Edits to an antibody Fv against the copper chaperone CopZ

The starting design is an antibody Fv that sits against loops and two helical stretches of CopZ, a bacterial copper chaperone. Nothing here was made or tested in a laboratory, so all structures and outcomes are computed.

Target: MSESKVLKAILRVEGMSCSHCASAVEKALRKIEGVVGVRVDLTENKAEVEYLGRDIKDIIDSFNRGSHYRVSLFNNGKEGQSFL

Starting design: VH: QVQLQQSDAELVKPGASVKISCKASGYTDTYVYMHWVKQKPEQGLEWIGYIILQVGYTKYNEKFKGKATLTADKSSSTAYMQLNSLTSEDSAVYFCKMSYYDYWGQGTTLTVSS VL: DIVMTQSQKFMSTSLGNRVSVTCKASQNIGKDLAWFQQKPGQSPKTLIYSASERASGVPDRFTGSGSGTDFTLTINNVQSEDLAEYFCQQNLLLPYTFGGGTKLEIK

Predicted starting complex, target first:
Amino acid sequence: MSESKVLKAILRVEGMSCSHCASAVEKALRKIEGVVGVRVDLTENKAEVEYLGRDIKDIIDSFNRGSHYRVSLFNNGKEGQSFL
Amino acid sequence: QVQLQQSDAELVKPGASVKISCKASGYTDTYVYMHWVKQKPEQGLEWIGYIILQVGYTKYNEKFKGKATLTADKSSSTAYMQLNSLTSEDSAVYFCKMSYYDYWGQGTTLTVSS
Amino acid sequence: DIVMTQSQKFMSTSLGNRVSVTCKASQNIGKDLAWFQQKPGQSPKTLIYSASERASGVPDRFTGSGSGTDFTLTINNVQSEDLAEYFCQQNLLLPYTFGGGTKLEIK
């Protein structure tokens, strides 16, 4: 029987300017049901989120409602992709 | 139909431990979040934590870290909550509840004798 | 932690009347609020989720309203079986937190 796999997403974080802000973002993400891991990269204004059993869009919506920071999915971009 | 069946009431002495069970049936979800809630007489409800039944991942309310330990047995669809170092403050009714559903267990009354 | 406040611990009403139970969150929780009914000796039962959506089997005399920080459960045409305690709960951020409850009595 295969183990369930933890999903990963990289989020762009707006409003993060210092290490205390990075810690605050991490703590806020960890308060959302379904989030099982968080790693914040202050220098890139990104958060890597590990999650299970929820849609990442629902996690993002919950975070944005509950925090003065804003997150969105990060397209880990090479050349631009059409996004619909 | 989803059902949650909890273990029977417990009467225990201070300092002991107890393990309360919650057996889930009738669900089809790949991942089930089982939450635990404490209710003392004449007081409100306190969220203890949750466990994802299928994988054993837990989140705890900081107030209950060290007091409560959540485990699960996927094969029997049963979640467990162990409460350690019991005192009279732990006397309460404990409920399990599935996330995203209106399904509560019937409650397990724990009495820690003086 | 998000503090949920129900300022009225007890409310009295008469059969057929309209009663409103209020709940205030210490921060904006959008519509991530549920209302529960608990009769003596029973498990809580979900009445309202997402601030205004009735759970399956809940009579339409129960309505939920509000968003952000101020929320109301309204019970129209109060019936004898509505004698219970009513709790709000925020389910936006862990730890999930409950209001202190409002006990409804019928004169």
């Amino acid at each position: 029987m295969s183990e369930s796999k933890v999903l990963k997403a990289i989020l762009r974080v707006e409003g993060m300017s210092c290490s205390h802000c990075a810690s605050a973002v991490e703590k806020a993400l960890r308060k959302i049901e379904g989030v099982v891991g968080v790693r914040v990269d202050l220098t890139e204004n990104k958060a890597e989120v590990e999650y299970l059993g929820r849609d990442i869009k629902d996690i993002i919506d919950s975070f944005n409602r509950g925090s003065h920071y804003r997150v969105s999915l990060f397209n880990n971009g090479k050349e631009g992709q059409s996004f619909l | 139909q989803v059902q949650l069946q909890q273990s029977d009431a417990e009467l225990v002495k201070p300092g002991a431990s107890v393990k309360i069970s919650c057996k889930a049936s009738g669900y089809t979800d790949t991942y089930v979040y089982m939450h635990w809630v404490k209710q003392k007489p004449e007081q409100g409800l306190e969220w203890i934590g949750y466990i994802i039944l299928q994988v054993g991942y837990t989140k705890y309310n900081e107030k209950f870290k060290g007091k409560a330990t959540l485990t699960a047995d996927k094969s029997s669809s049963t979640a467990y909550m162990q409460l350690n170092s019991l005192t009279s403050e732990d006397s309460a009714v404990y409920f399990c509840k599935m996330s995203y559903y209106d399904y509560w267990g019937q409650g397990t009354t724990l009495t820690v004798s003086s | 932690d998000i503090v949920m406040t129900q300022s009225q611990k007890f409310m009295s009403t008469s059969l057929g009347n309209r009663v409103s139970v209020t709940c205030k969150a210490s921060q904006n929780i959008g519509k991530d609020l549920a209302w529960f009914q608990q009769k003596p000796g029973q498990s809580p039962k979900t009445l309202i989720y997402s601030a205004s959506e009735r759970a399956s089997g809940v009579p339409d005399r129960f309505t939920g309203s509000g968003s952000g920080t101020d929320f109301t459960l309204t019970i129209n045409n109060v019936q004898s079986e509505d004698l219970a305690e009513y709790f709000c709960q925020q389910n936006l951020l862990l730890p999930y937190t409950f209001g202190g409850g409002t006990k409804l009595e019928i004169k």

Numbering runs sequentially along each chain. The heavy chain covers target Glu33, Gly34, Val36 and Leu52, while the light chain meets target Lys31, Ser62, Arg65 and Gly66. Both chains hydrogen-bond to target Glu33. Each round edits the template, meaning the best design so far, and is compared with it.

Round 1 combines heavy Ile52Tyr with light Leu93Phe/Leu94Phe. Heavy Ile52 rests on target Leu52, and both light-chain leucines touch target Lys31, with Leu93 also reaching target Gly66. Predicted binding is weaker, and no reliable placement emerges. The aromatic rings may be too bulky, though no single edit can be blamed.

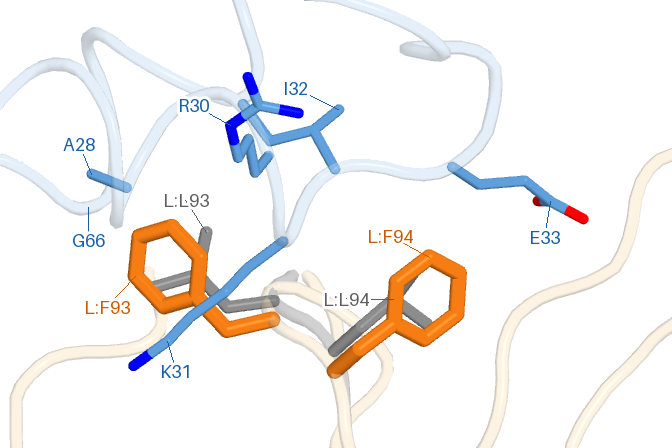
Light Leu93Phe/Leu94Phe near target Lys31 and Gly66, with old side chains gray, new ones orange and target residues blue. Throughout, dashed lines are the polar contacts of just the one model drawn; the discussion ignores those that don't recur across predictions.

Round 2 makes heavy Tyr33Pro. The tyrosine lies against target Glu33 and Gly34 and hydrogen-bonds to the backbone of target Leu52. The variant comes out far ahead in the prediction and becomes the template. Proline keeps only the Glu33 contact, heavy Val55 now reaches target Leu52, and heavy Tyr31 leaves target Gly53. A gain despite a lost hydrogen bond suggests that the tyrosine fitted this spot poorly.

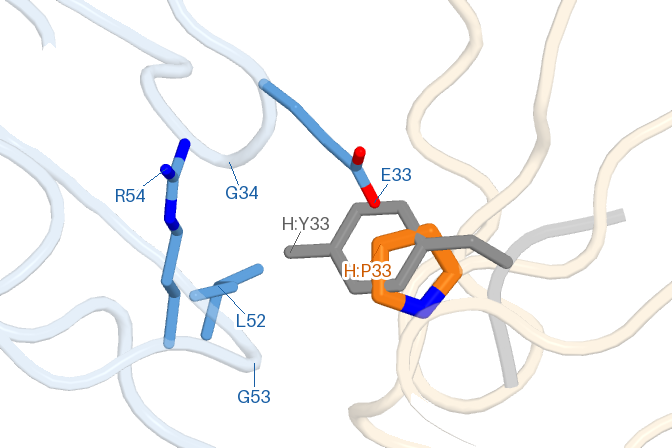
Heavy Tyr33Pro beside target Glu33, Gly34 and Leu52.

Round 3 pairs heavy Ser99Asn with light Tyr96His. Both original residues hydrogen-bond to target Glu33, and the tyrosine also leans against it. The pair falls behind in the prediction. Asn99 keeps its bond, but His96 only grazes the glutamate, so the shorter ring's poorer reach is a likely cause.

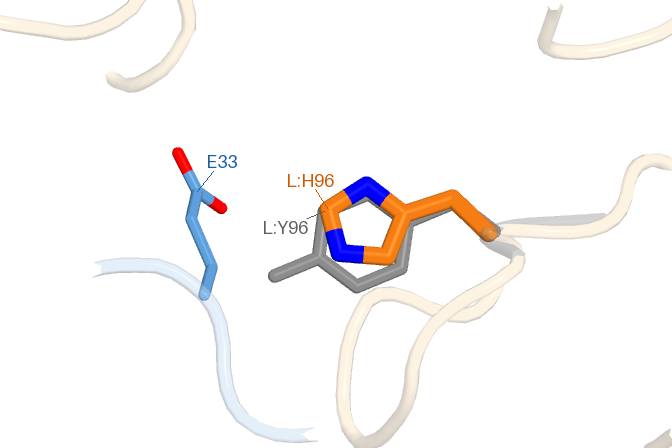
Light Tyr96His beside target Glu33.

In round 4 the edits are heavy Thr30Lys/Tyr57Phe. Thr30 has no steady contact, while Tyr57 touches target Val36 and hydrogen-bonds to the backbone of target Val35. Predicted binding is stronger, and both edits are carried forward. Lys30 makes no steady contact either, and Phe57 stays on Val36 without the hydrogen bond. A nonpolar ring may suit the valine better, although the lysine could contribute indirectly.

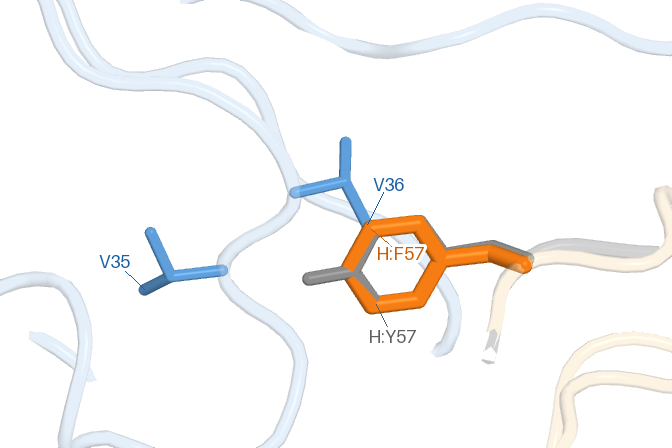
Heavy Tyr57Phe beside target Val35 and Val36.

Round 5 introduces heavy Pro33Phe/Tyr100Ser. Pro33 touches target Glu33, and Tyr100 hydrogen-bonds to that glutamate and lies along target Arg54. This design comes out ahead in the prediction and becomes the template. Phe33 covers target Glu33, Gly34 and Gly53, while Ser100 has no lasting contact. Glycines leave the backbone exposed, which plausibly suits a flat ring, but the two edits are not separated.

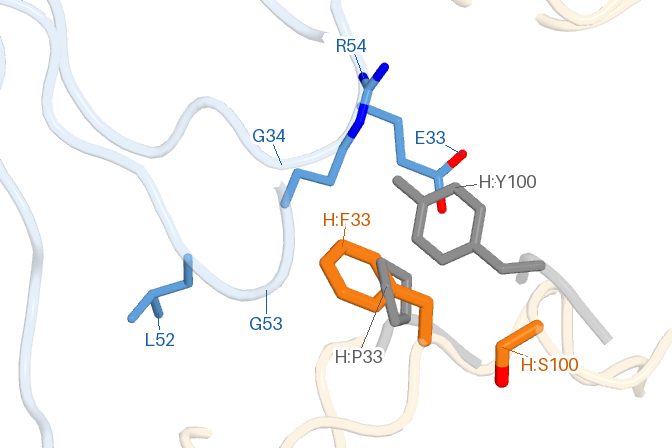
Heavy Pro33Phe/Tyr100Ser with target Glu33, Gly34, Gly53 and Arg54.

Round 6 changes one residue, light Leu94Asp. The leucine lies against target Lys31, and their backbones share a hydrogen bond. Predicted binding is much weaker, with no dependable pose. Although aspartate might be expected to pair with lysine, this position probably needs nonpolar contact with the lysine's carbon chain, and target Glu33 nearby may repel another acid.

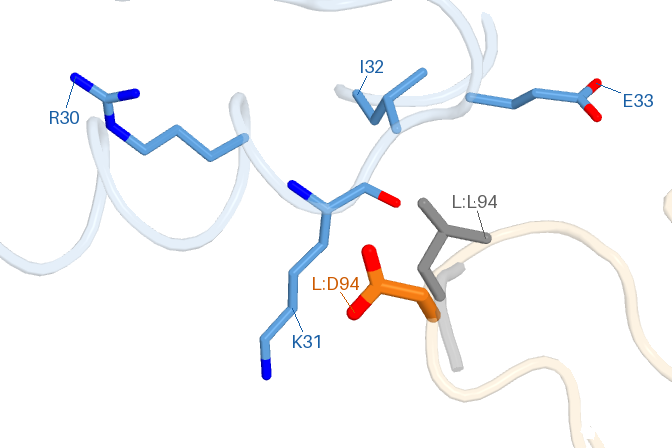
Light Leu94Asp near target Lys31 and Glu33.

Round 7 joins heavy Lys59Leu and light Leu92Lys. Lys59 hydrogen-bonds to the backbone of target Arg30, and Leu92 touches target Ser62 and Arg65. The result is far behind in the prediction. The pose shifts, Leu59 only brushes Arg30, Lys92 bonds to the backbone of Arg65, and light Tyr96 no longer rests against target Glu33. Losing the Lys59 bond and placing a positive charge beside an arginine could both be costly.

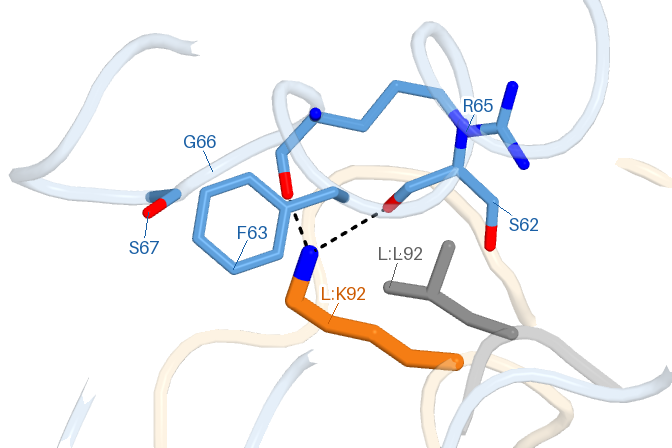
Light Leu92Lys near target Ser62 and Arg65.

Round 8 makes light Leu93Asn, replacing a side chain that spans target Lys31 and Gly66. Predicted binding weakens. Asparagine retains the Lys31 contact but loses Gly66, suggesting that the nonpolar leucine fills the space between them better.

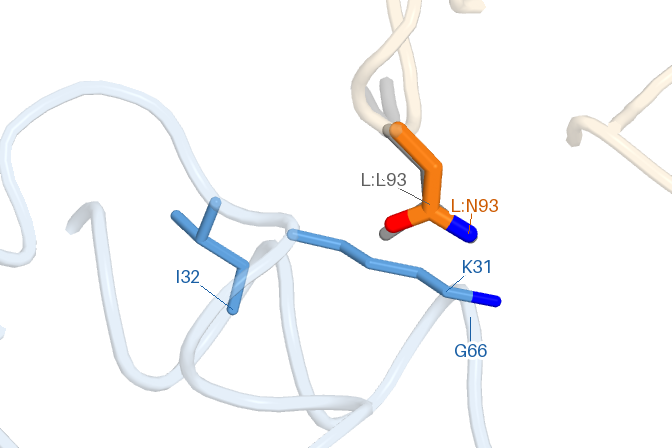
Light Leu93Asn with target Lys31 and Gly66.

Heavy Tyr31Phe and light Leu92His make up round 9. Tyr31 touches target Leu52 and Gly53, and Leu92 touches target Ser62 and Arg65. The variant comes out behind in the prediction. Phe31 keeps only Gly53, and His92 moves to target Gly66. Heavy Phe33 gains target Arg54, but heavy Val55 leaves Leu52 and light Tyr96 no longer lies against target Glu33. These scattered losses probably outweigh the new contacts.

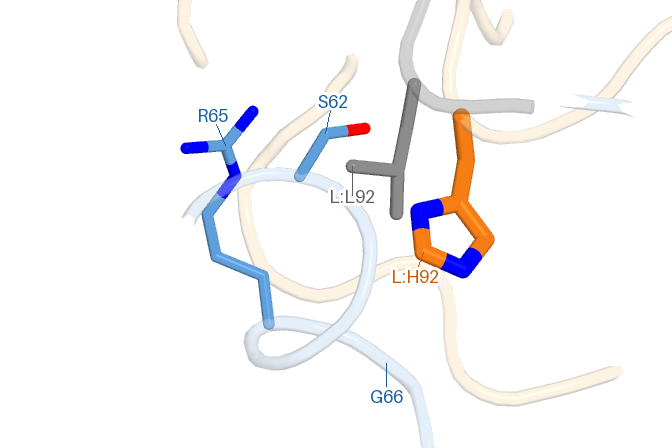
Light Leu92His with target Ser62, Arg65 and Gly66.

Round 10 tries heavy Val55Ile/Phe57Tyr, whose original residues rest on target Leu52 and Val36, respectively. Predicted binding is weaker. Both contacts survive, and Tyr57 regains its hydrogen bond to the backbone of target Val35. The contacts do not explain the loss, though it agrees with the preference for phenylalanine suggested by round 4.

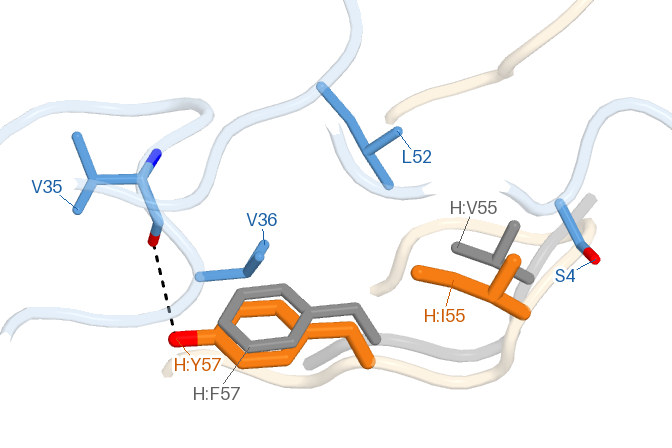
Heavy Val55Ile/Phe57Tyr with target Val35, Val36 and Leu52.

Round 11 applies heavy Phe33Tyr/Phe57Tyr. Phe33 covers target Glu33, Gly34 and Gly53, and Phe57 touches target Val36. The prediction puts this design far behind. Tyr57 stays on Val36, while Tyr33 trades the Gly53 contact for a hydrogen bond to the backbone of target Leu52. Together with round 2, this suggests that a hydroxyl at heavy 33 is unwelcome, perhaps because the bond does not repay its removal from water.

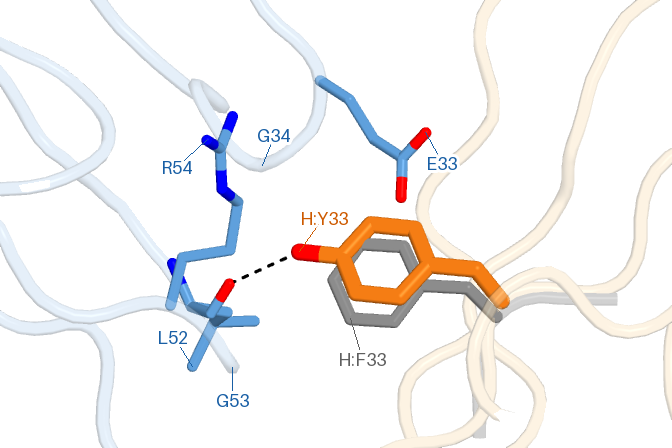
Heavy Phe33Tyr beside target Glu33, Gly34, Leu52 and Gly53.

Round 12 couples heavy Phe57Tyr with light Asp32Leu. Phe57 sits on target Val36, and Asp32 forms a salt bridge with target Arg65. Predicted binding is weaker than the template's. Tyr57 adds its bond to the backbone of target Val35, while Leu32 loses the bridge and only skims target Ser62. Either the added hydroxyl or the missing charge could be responsible.

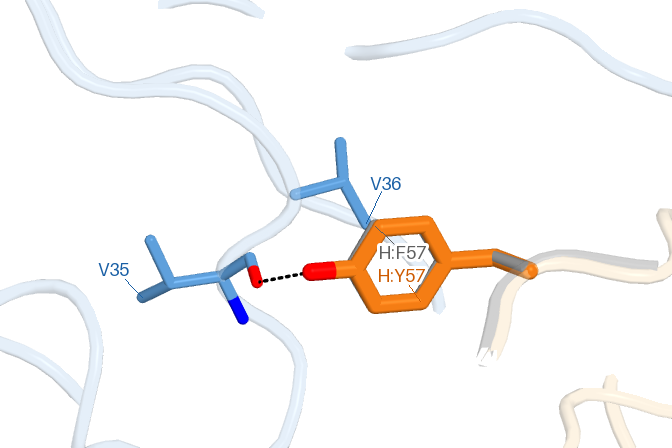
Heavy Phe57Tyr beside target Val35 and Val36.

In round 13, heavy Tyr31Phe accompanies light Asp32Glu. The tyrosine contacts target Leu52 and Gly53, and the aspartate pairs with target Arg65. Predicted binding is about unchanged, and the template stays. Phe31 touches target Ser4 and Leu52, while Glu32 finds no steady partner. Unless the edits offset each other, neither the hydroxyl nor this salt bridge contributes much.

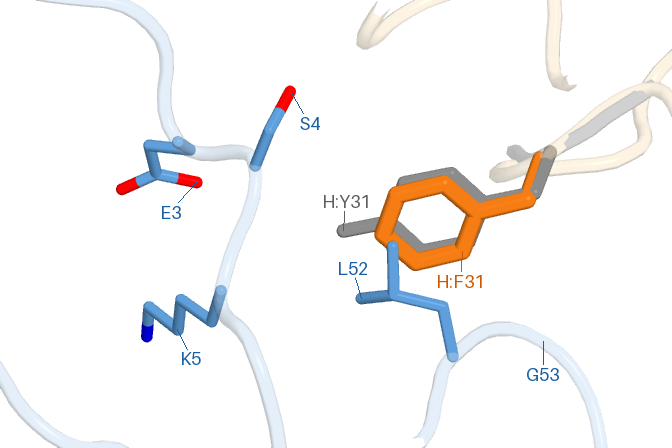
Heavy Tyr31Phe with target Ser4, Leu52 and Gly53.

Round 14 combines heavy Val55Gln with light Leu94Gln/Tyr96Thr. The original residues contact target Leu52, Lys31 and Glu33, respectively. Predicted binding is far weaker, and the complex cannot be placed with confidence. Losing nonpolar surface at all these sites, along with the tyrosine's bond to Glu33, may remove too much support at once.

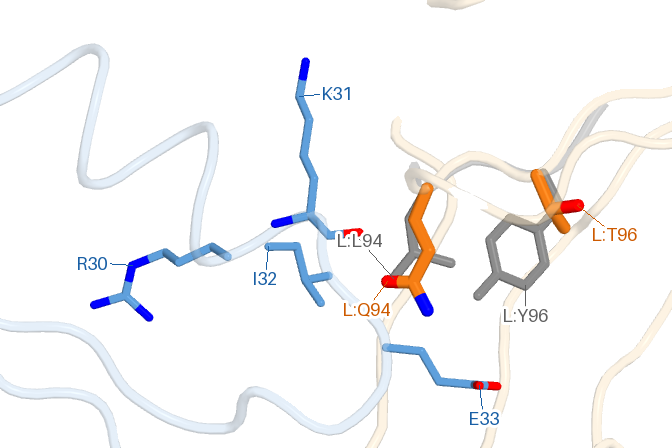
Light Leu94Gln/Tyr96Thr near target Lys31 and Glu33.

Round 15 brings together heavy Met34Ile/Gln54Glu and light Asp32Ser. Only Asp32 has a steady contact, its salt bridge to target Arg65. The variant comes out roughly level in the prediction and is not kept. Glu54 grazes target Ser4, while Ile34 and Ser32 hold no lasting contact. Once more, the bridge from light 32 appears dispensable.

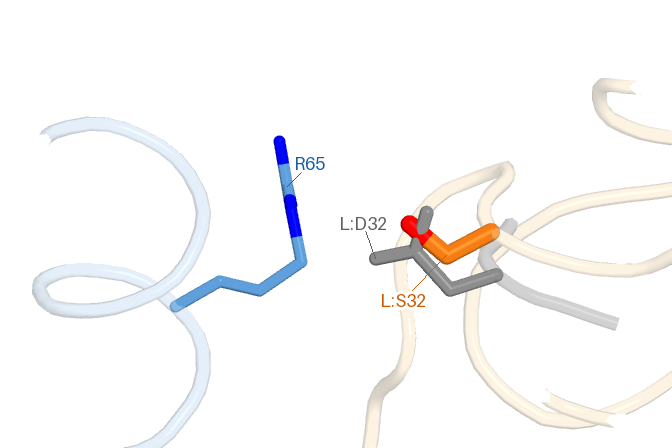
Light Asp32Ser near target Arg65.

Round 16 pairs heavy Phe57Tyr with light Leu92Asp. Phe57 touches target Val36, and Leu92 lies against target Ser62 and Arg65. The design comes out behind in the prediction. Yet Asp92 hydrogen-bonds to Ser62 and forms a salt bridge with Arg65, which light Asn28 now also touches, and Tyr57 bonds to the backbone of target Val35. The contacts do not account for the loss, but every variant restoring Tyr57 has lost ground, so that edit may mask a useful aspartate.

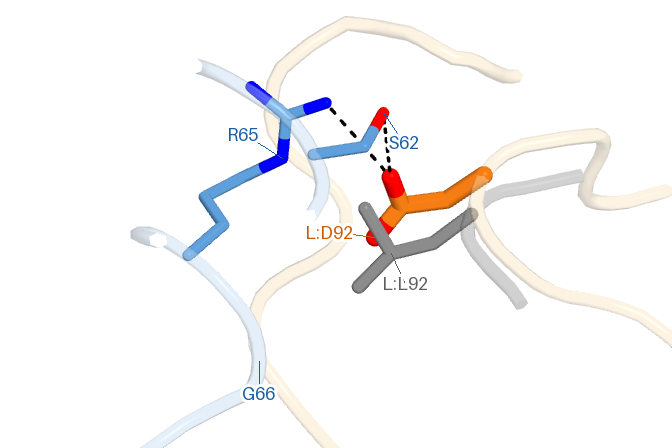
Light Leu92Asp with target Ser62 and Arg65.

Round 17 makes light Asp32Leu/Asn91Gln/Leu92Asp. Asp32 pairs with target Arg65, Asn91 has no steady contact, and Leu92 touches target Ser62 and Arg65. Predicted binding is stronger, and all three edits enter the template. Asp92 bonds to Ser62 and takes over the salt bridge, Leu32 brushes both target residues, and Gln91 still has no steady partner. Light Asn28 gains Arg65, and heavy Tyr31 gains target Ser4. The acid may be better placed at light 92, particularly with no second acid nearby, though no edit is isolated.

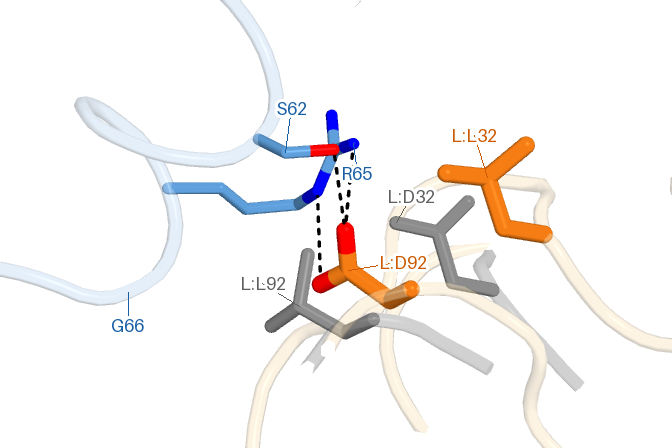
Light Asp32Leu/Leu92Asp with target Ser62 and Arg65.

Round 18 combines heavy Phe33Met with light Gly30Ile/Tyr96His. Phe33 covers target Glu33, Gly34 and Gly53, Gly30 grazes target Arg65, and Tyr96 hydrogen-bonds to Glu33. The variant falls far behind in the prediction and yields no trustworthy pose. Replacing both rings around Glu33 is a plausible cause, although isoleucine may also strain a loop built around glycine.

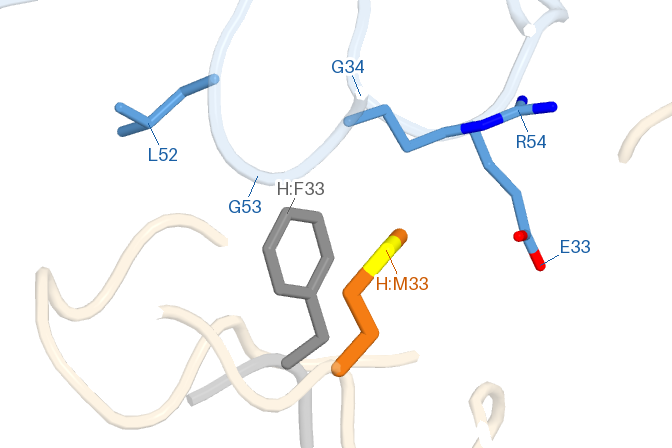
Heavy Phe33Met near target Glu33, Gly34 and Gly53.

The best design is the one from round 17. It carries heavy Thr30Lys/Tyr33Phe/Tyr57Phe/Tyr100Ser and light Asp32Leu/Asn91Gln/Leu92Asp. Its predicted binding is far stronger than that of the starting design, and its interface is modelled with confidence.

Best design: VH: QVQLQQSDAELVKPGASVKISCKASGYTDKYVFMHWVKQKPEQGLEWIGYIILQVGFTKYNEKFKGKATLTADKSSSTAYMQLNSLTSEDSAVYFCKMSSYDYWGQGTTLTVSS VL: DIVMTQSQKFMSTSLGNRVSVTCKASQNIGKLLAWFQQKPGQSPKTLIYSASERASGVPDRFTGSGSGTDFTLTINNVQSEDLAEYFCQQQDLLPYTFGGGTKLEIK

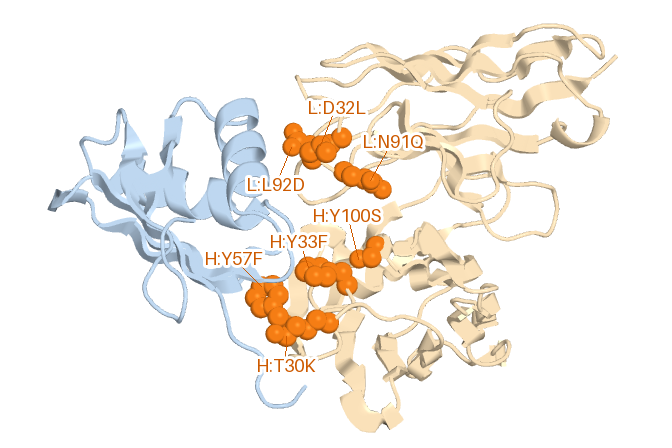
The whole final complex, with the target pale blue, the binder pale orange and side chains that differ from the start as orange spheres.

The predictions favor a binder that surrounds target Glu33 with rings and hydrogen-bond donors, here light Tyr96 and heavy Phe33, His35 and Tyr50. They favor phenylalanine over tyrosine at heavy 33, across the target's glycines, and at heavy 57, against target Val36. Heavy Tyr31, Ile52 and Val55 give target Leu52 nonpolar cover, and heavy Lys59 bonds to the backbone of target Arg30. In the light chain, the predictions favor leucines at 93 and 94, by target Lys31, and an aspartate at 92 facing target Ser62 and Arg65, in the company of Leu32 and Gln91.

The clearest things to avoid are polar replacements for light Leu93 and Leu94. Designs with a smaller residue at light 96, lysine or histidine at light 92, or added aromatic bulk at heavy 52 and light 93 and 94 also fare worse in the predictions, though always with several edits at once. Against this target, the predictions often favor a well-fitting nonpolar side chain over one that adds a hydrogen bond to the backbone.